Engineer: A helical tyrosine, ringed by nanobody side chains, marks this site on an acylphosphatase-like domain-containing protein from Bacillota.

The target is: MSVSGGTPNLDRVLGEFSEEEYEGFKQFMRWIPDNHDRLWAEPKLARERLVEVFKYLVPTRGEEDLERIFEALSKDAPGMPLLKLFNKKSRKRG

The starting nanobody is: EVQLVESGGGLVQPGGSLRLSCAASGFTFSKSFMSWVRQAPGKGLEWIGRIHYAGTAKYNPSLKSLVTISRDNSKNTLYLQMNSLRAEDTATYYCAKVEDMFADLFNPLEGLGYWGQGTTVTVSS

Folding the sequences together gives this model.
Amino acid sequence: MSVSGGTPNLDRVLGEFSEEEYEGFKQFMRWIPDNHDRLWAEPKLARERLVEVFKYLVPTRGEEDLERIFEALSKDAPGMPLLKLFNKKSRKRG
Amino acid sequence: EVQLVESGGGLVQPGGSLRLSCAASGFTFSKSFMSWVRQAPGKGLEWIGRIHYAGTAKYNPSLKSLVTISRDNSKNTLYLQMNSLRAEDTATYYCAKVEDMFADLFNPLEGLGYWGQGTTVTVSS
């Protein structure tokens, strides 16, 4: 399943998600725009907190899965507003 | 609109077991996170745990060995199984719907937006 339009890299990463994991992923993606300001309130913690929210919604997945999702999004939809959150999350440290 | 109704409370002897139920309506239960909270007489609220819509639960570490949270999405029902009950487990037990997962993640009681009226469990000889 795709998020929107042609997202071949994202589809590949999500291809092994169960229906329940995918529902959690959809809730995660919908949650981000509504909570952008809460994430940026503490910029040094934003990546860690985003990982924790992801694990809350998709408890069978982890930080590595989230990193692969965002890497895929950067290739499939490089102009998406969501990617602005990664400027502070592109580092490999936690 | 959102309604949560707990049931199954009552008098139980020490060492006994009890299963509480929470009937939910007015929202898509199968996509929602739910919690159990209790309040002993004269005490503050104590978070028991939270359950993901797919059934994965997280517990208050001090209660983890005593309780099991489960759900039946086909029946819109949340459950709390309690074993080896003691007098200190006497409390009113509430089910609650998580509304603000960010708050719930970092401060478990603050993310809960809708609460049932509670069901009372008394553990006594």

How do they meet?

Analyst: All structures here are modeled, so every effect on binding is a prediction, not a measurement. With each chain numbered sequentially, that tyrosine is target Tyr56, touched by binder Phe33, Arg50, Met101, Asp104 and Leu105. Each candidate is compared with the parent sequence, the best design so far.

Engineer: What does Phe33→Ser/His52→Asp do to the binder?

Analyst: It is predicted to be severely damaging. In the parent sequence, CDR1's Phe33 rests against target Tyr56 and Leu57, while CDR2's His52 hydrogen-bonds to the Leu57 backbone and touches Pro59. The candidate has no reliable pose, perhaps because small polar side chains cannot replace that packing.

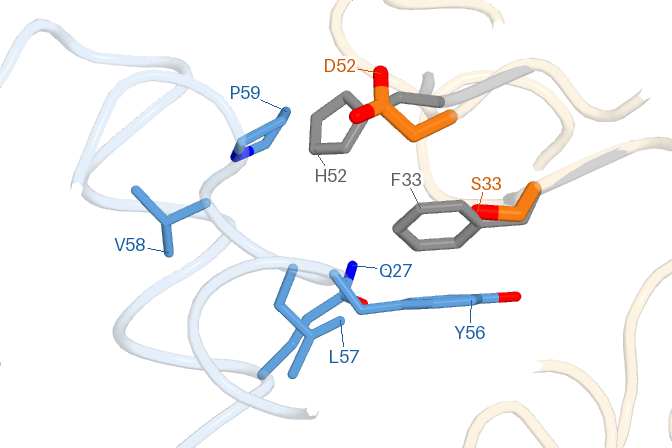
Phe33→Ser/His52→Asp overlaid on the parent pose, with old side chains gray, new ones orange, and target residues, including Tyr56, Leu57 and Pro59, blue. The close-ups each come from a single predicted structure, whose polar contacts are dashed; a bond that most other predictions lack is treated as absent in the text.

Engineer: And Ala103→Trp, in CDR3?

Analyst: That mutation is predicted to be damaging. Alanine only grazes target Arg38. Tryptophan may be too bulky there, though its placement is uncertain.

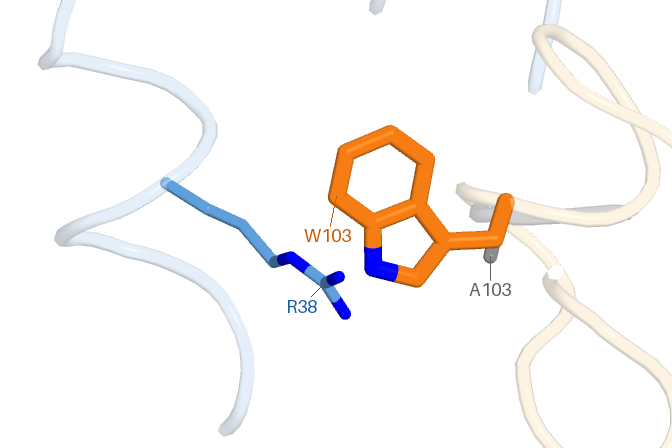
Ala103→Trp beside target Arg38.

Engineer: How about Phe33→Met?

Analyst: This is predicted to be advantageous, and it enters the parent sequence. Methionine keeps the packing against target Tyr56 and Leu57, while binder Thr56 loses touch with target Pro59. A flexible hydrophobic chain may fit comfortably, but the contacts don't explain the gain.

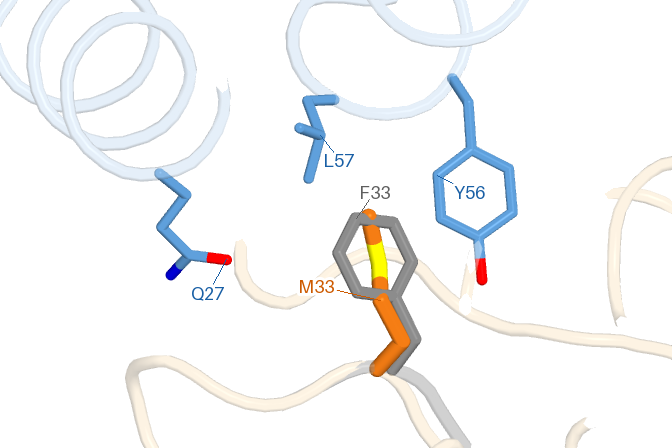
Phe33→Met with target Gln27, Tyr56 and Leu57.

Engineer: What comes of Lys31→Phe/Val98→Ile?

Analyst: The pair is predicted to be damaging. In CDR1, phenylalanine preserves lysine's contact with target Glu23 and the backbone hydrogen bond to Gln27. CDR3 position 98 only brushes target Tyr56 either way. Binder Met33 loses target Leu57, which may contribute, but neither mutation can be singled out.

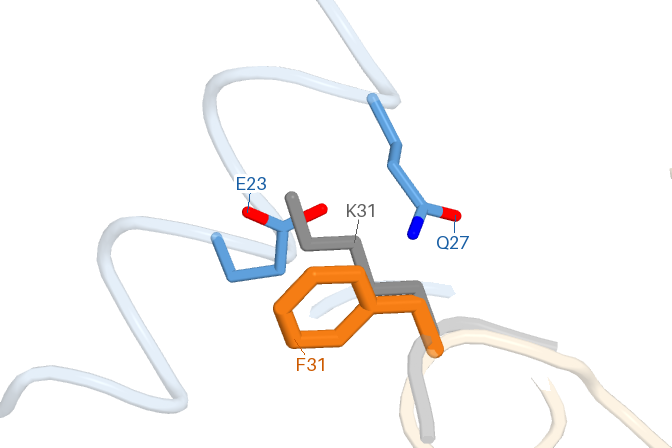
Lys31→Phe with target Glu23 and Gln27.

Engineer: And Lys31→His/Asp100→Trp?

Analyst: It is predicted to be highly damaging. CDR3's Asp100 forms a salt bridge with target Arg38, which tryptophan cannot, and histidine offers less positive charge than lysine beside target Glu23. Either could matter, and no dependable pose emerges.

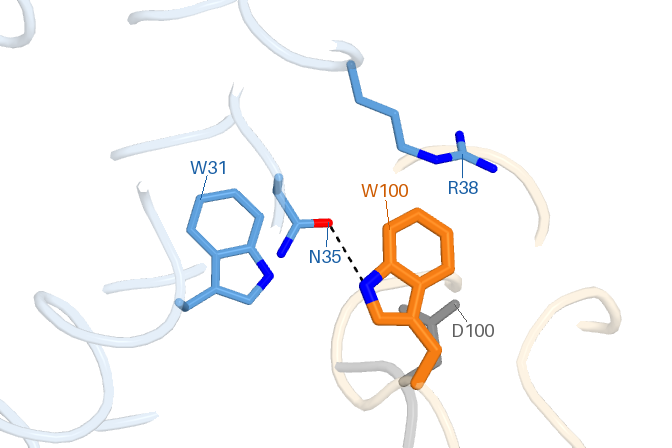
Asp100→Trp near target Trp31, Asn35 and Arg38.

Engineer: What about Asp100→Val/Met101→Phe?

Analyst: The prediction is strongly damaging. Valine removes the charge facing target Arg38, and a rigid ring replaces the methionine lying against target Trp31, Tyr56 and Leu57. Both are plausible causes, but the new contacts are unresolved.

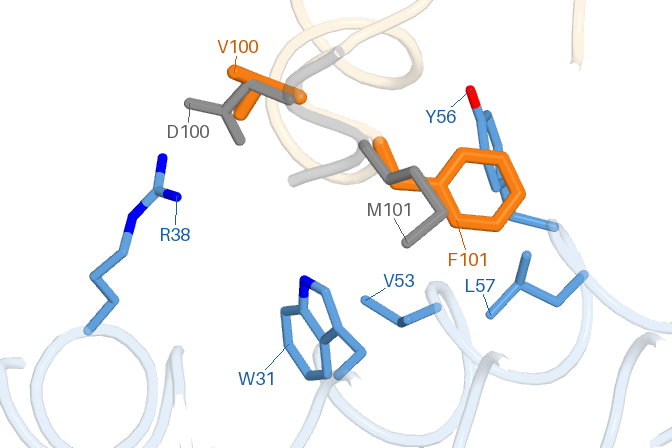
Asp100→Val/Met101→Phe laid onto the parent pose, with target Trp31, Arg38, Tyr56 and Leu57.

Engineer: How does Met33→Ile/Asp100→Ile fare?

Analyst: It too is predicted to be severely damaging. The acidic partner of target Arg38 disappears again, and branched isoleucine may suit target Tyr56 and Leu57 less than methionine does. Without a credible pose, that remains inference.

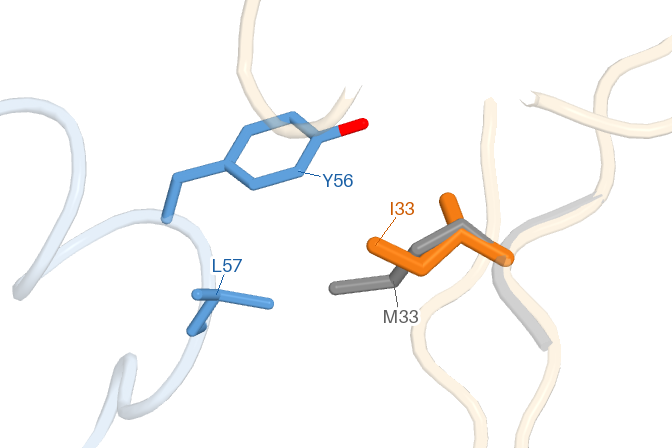
Met33→Ile on the parent pose, beside target Tyr56 and Leu57.

Engineer: What does Ala103→Ile do?

Analyst: It is predicted to be very damaging. Alanine's faint contact with target Arg38 gives way to an uncertain pose. Since isoleucine and tryptophan both do poorly, this position probably needs something small.

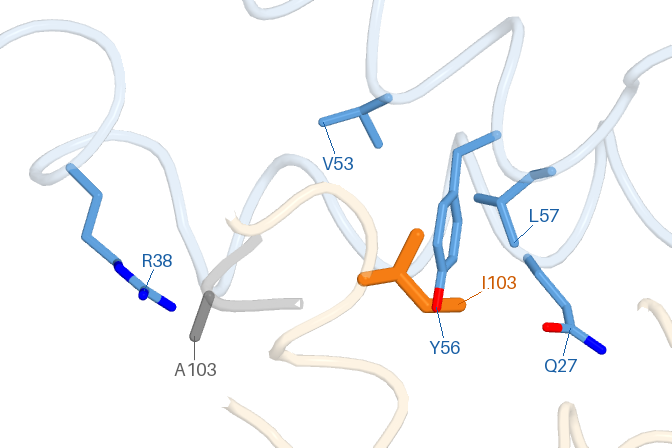
Ala103→Ile superimposed on the parent pose, with target residues including Arg38, Val53 and Tyr56.

Engineer: And Arg50→Ile, in CDR2?

Analyst: Expect a heavily damaging effect. Arginine lies against target Tyr56, and the candidate cannot be placed reliably. Isoleucine may lack the reach, or the flat charged tip, that suits an aromatic neighbor.

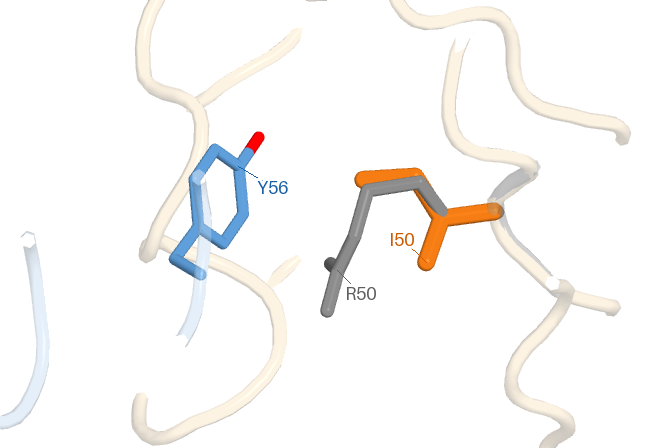
Arg50→Ile overlaid on the parent pose beside target Tyr56.

Engineer: What about Lys31→Leu?

Analyst: That is predicted to be damaging. Lysine touches target Glu23 and makes a backbone hydrogen bond to Gln27, whereas leucine's placement is unclear. Losing positive charge beside a glutamate is a plausible cost.

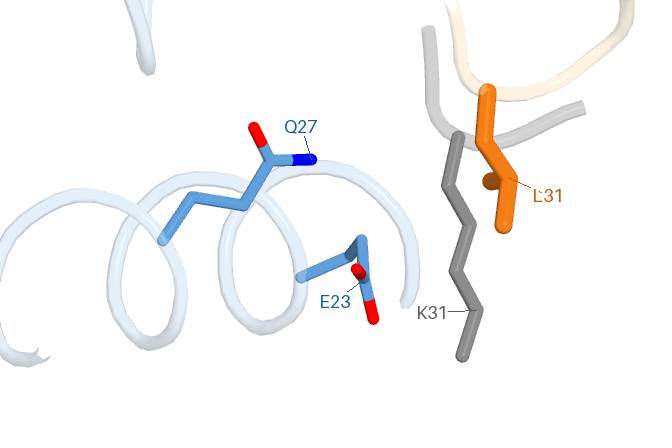
Lys31→Leu near target Glu23 and Gln27.

Engineer: And Thr56→Arg, in CDR2?

Analyst: It is predicted to be severely damaging in this parent sequence. The threonine has no consistent target contact and the candidate has no trustworthy pose, so contacts offer no explanation.

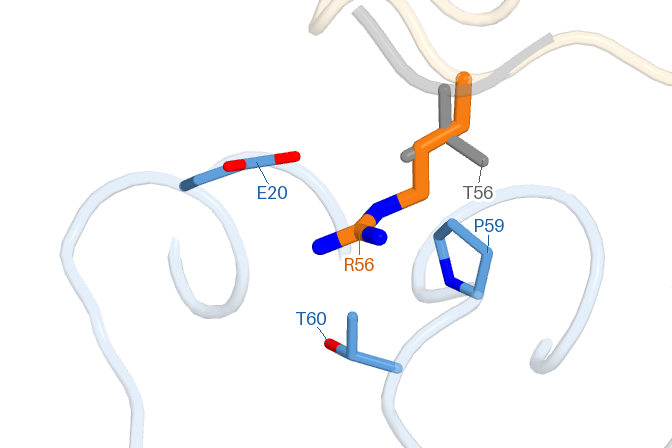
Thr56→Arg with target Glu20, Pro59 and Thr60.

Engineer: How does Phe102→Tyr, in CDR3, turn out?

Analyst: It is predicted to be advantageous, and joins Met33 in the parent sequence. The ring still meets target Trp31, Arg38 and Arg49, loses Val53, and gains a hydrogen bond to Arg49. Binder Tyr53 also picks up packing against target Glu20. The added hydroxyl probably suits this partly aromatic, partly charged patch.

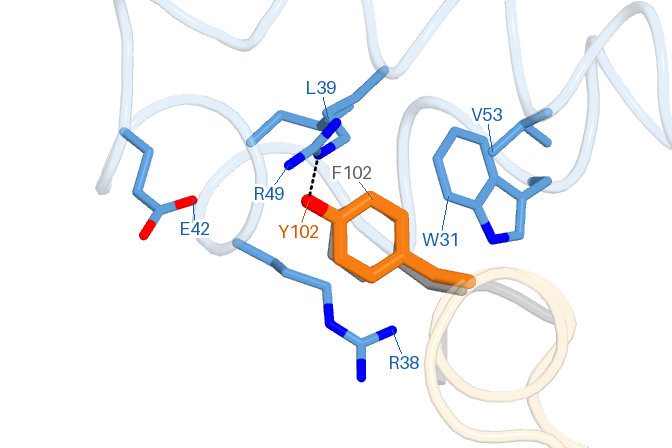
Phe102→Tyr among target residues including Trp31, Arg38, Arg49 and Val53.

Engineer: What about Lys31→Leu/Thr56→Arg on that background?

Analyst: Together they are predicted to be damaging. In this parent sequence, Lys31 forms a salt bridge with target Glu23. Leucine keeps the packing and the backbone hydrogen bond but loses that bridge, and the arginine's new contact with target Pro59 apparently does not compensate.

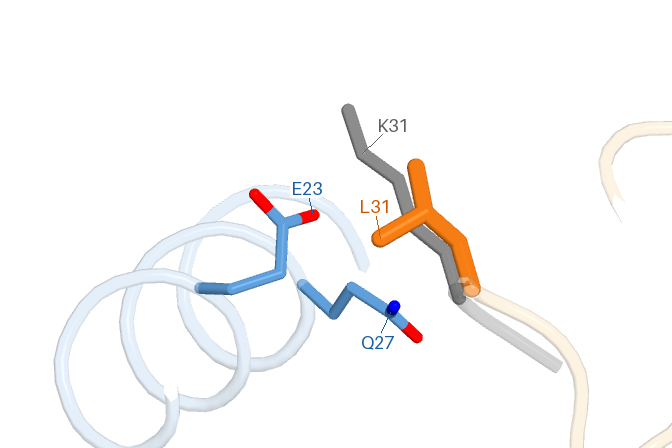
Lys31→Leu beside target Glu23 and Gln27.

Engineer: And Lys31→Leu alone here?

Analyst: It is still predicted to be damaging. The salt bridge to target Glu23 is lost again. Elsewhere, binder Tyr102 gains target Leu39, while binder Ala54 loses target Glu20. Every replacement of Lys31 is consistent with a preference for positive charge.

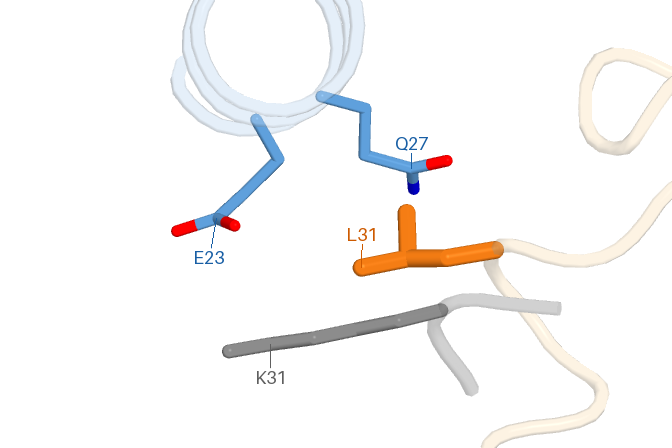
Lys31→Leu shown with target Glu23 and Gln27.

Engineer: What follows from Tyr53→Arg/Tyr102→Phe?

Analyst: This candidate is predicted to be highly damaging. CDR2's Tyr53 hydrogen-bonds to the target backbone at Glu20 and Gly24 and rests against Glu20 and Glu23. Arginine may not reproduce that fit despite its complementary charge, and phenylalanine lacks the hydroxyl for target Arg49. The pose is uncertain, and the two effects cannot be separated.

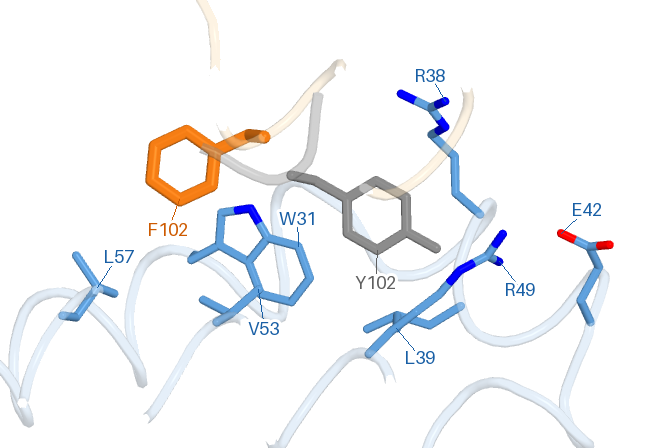
Tyr102→Phe with target residues including Trp31, Arg38 and Arg49.

Engineer: And Met101→Ala?

Analyst: It is predicted to be severely damaging. Methionine spans target Trp31, Tyr56 and Leu57, whereas alanine reaches only Tyr56. Because this mutation comes alone, it suggests that filling this hydrophobic patch matters greatly.

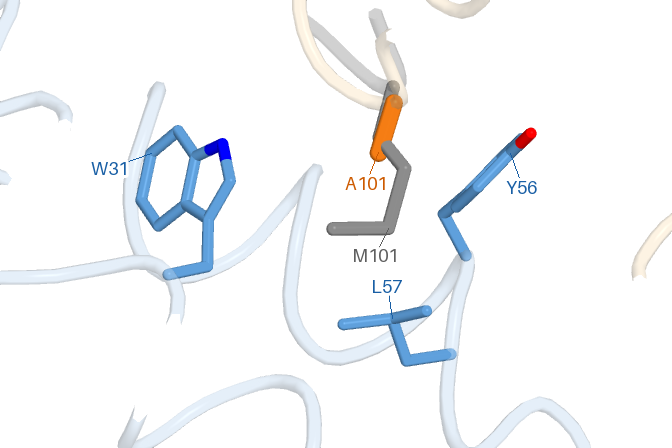
Met101→Ala with target Trp31, Tyr56 and Leu57.

Engineer: How about Asp100→Trp/Met101→Ser?

Analyst: The predicted effect is strongly damaging. Tryptophan cannot form the salt bridge to target Arg38, and serine is probably too short and polar for methionine's hydrophobic patch. No convincing pose remains.

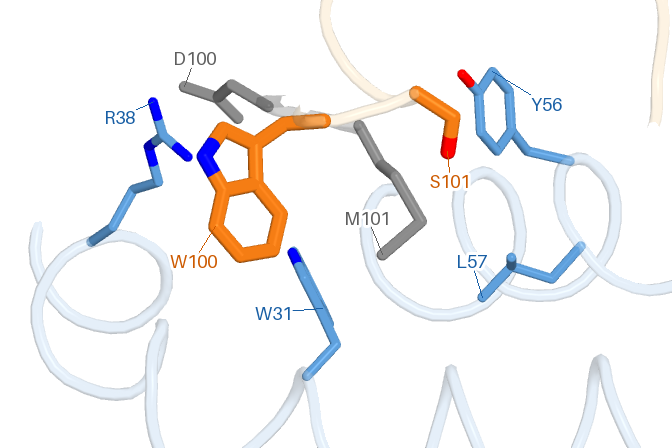
Asp100→Trp/Met101→Ser laid onto the parent pose, with target Trp31, Arg38, Tyr56 and Leu57.

Engineer: What does Leu105→Trp do in CDR3?

Analyst: It is predicted to be very damaging. Leucine sits against a target helix at Glu52, Val53 and Tyr56. The much larger indole may crowd that surface, though its position is unresolved.

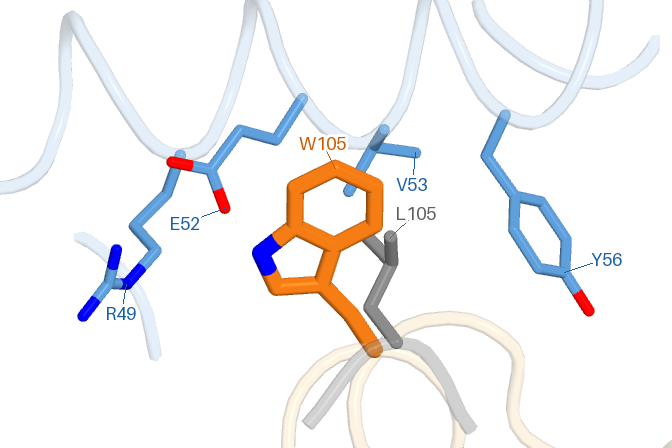
Leu105→Trp on the parent pose, with target Arg49, Glu52, Val53 and Tyr56.

Engineer: And Met33→Phe/Thr56→Arg?

Analyst: The pair is predicted to be advantageous and is carried forward. Phenylalanine, like methionine, contacts target Tyr56 and Leu57. Where threonine has no lasting partner, arginine forms a salt bridge with target Glu20 and touches Thr60. Binder Met101 also gains target Val53. The bridge may help, but neither mutation earns sole credit: on earlier backgrounds, methionine outranks phenylalanine and the arginine alone does badly.

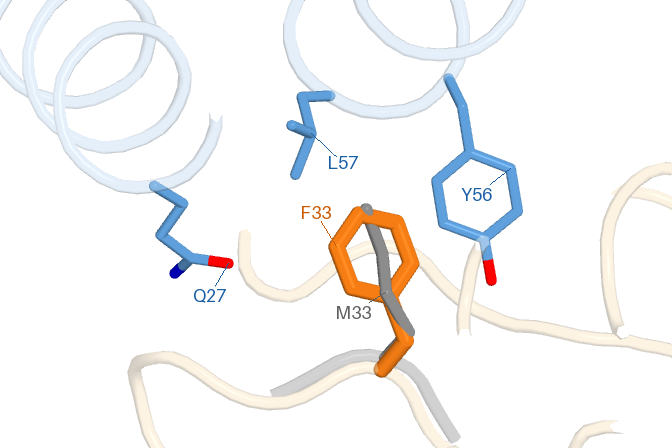
Met33→Phe with target Gln27, Tyr56 and Leu57.

Engineer: Which design is best overall?

Analyst: That candidate, which ranks far above the start in the predictions. With Phe33 restored, it differs only by Thr56→Arg/Phe102→Tyr.

Its sequence is: EVQLVESGGGLVQPGGSLRLSCAASGFTFSKSFMSWVRQAPGKGLEWIGRIHYAGRAKYNPSLKSLVTISRDNSKNTLYLQMNSLRAEDTATYYCAKVEDMYADLFNPLEGLGYWGQGTTVTVSS

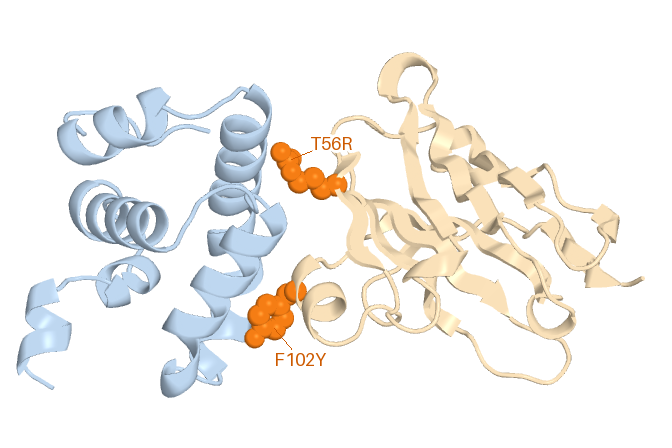
The final complex, with the target pale blue, the binder pale orange, and the Thr56→Arg/Phe102→Tyr side chains as orange spheres.

Engineer: So what does this target want from a binder?

Analyst: The predictions favor close packing around target Tyr56, supplied by a long hydrophobic Met101, a moderately sized Leu105, Arg50, and phenylalanine or methionine at binder position 33. Around that core they favor matched charges: binder Lys31 at target Glu23, and probably binder Asp100 at target Arg38, although Asp100 never changes alone. Binder Arg56, facing target Glu20, is favored only alongside Phe33 and Tyr102.

Rings that also hydrogen-bond appear useful, most clearly binder Tyr102 at target Arg49, and less certainly binder His52 and Tyr53 against the target backbone. In the binder, the predictions argue against enlarging Ala103 or Leu105, shortening Met101, or trading the charged interface residues for hydrophobic ones.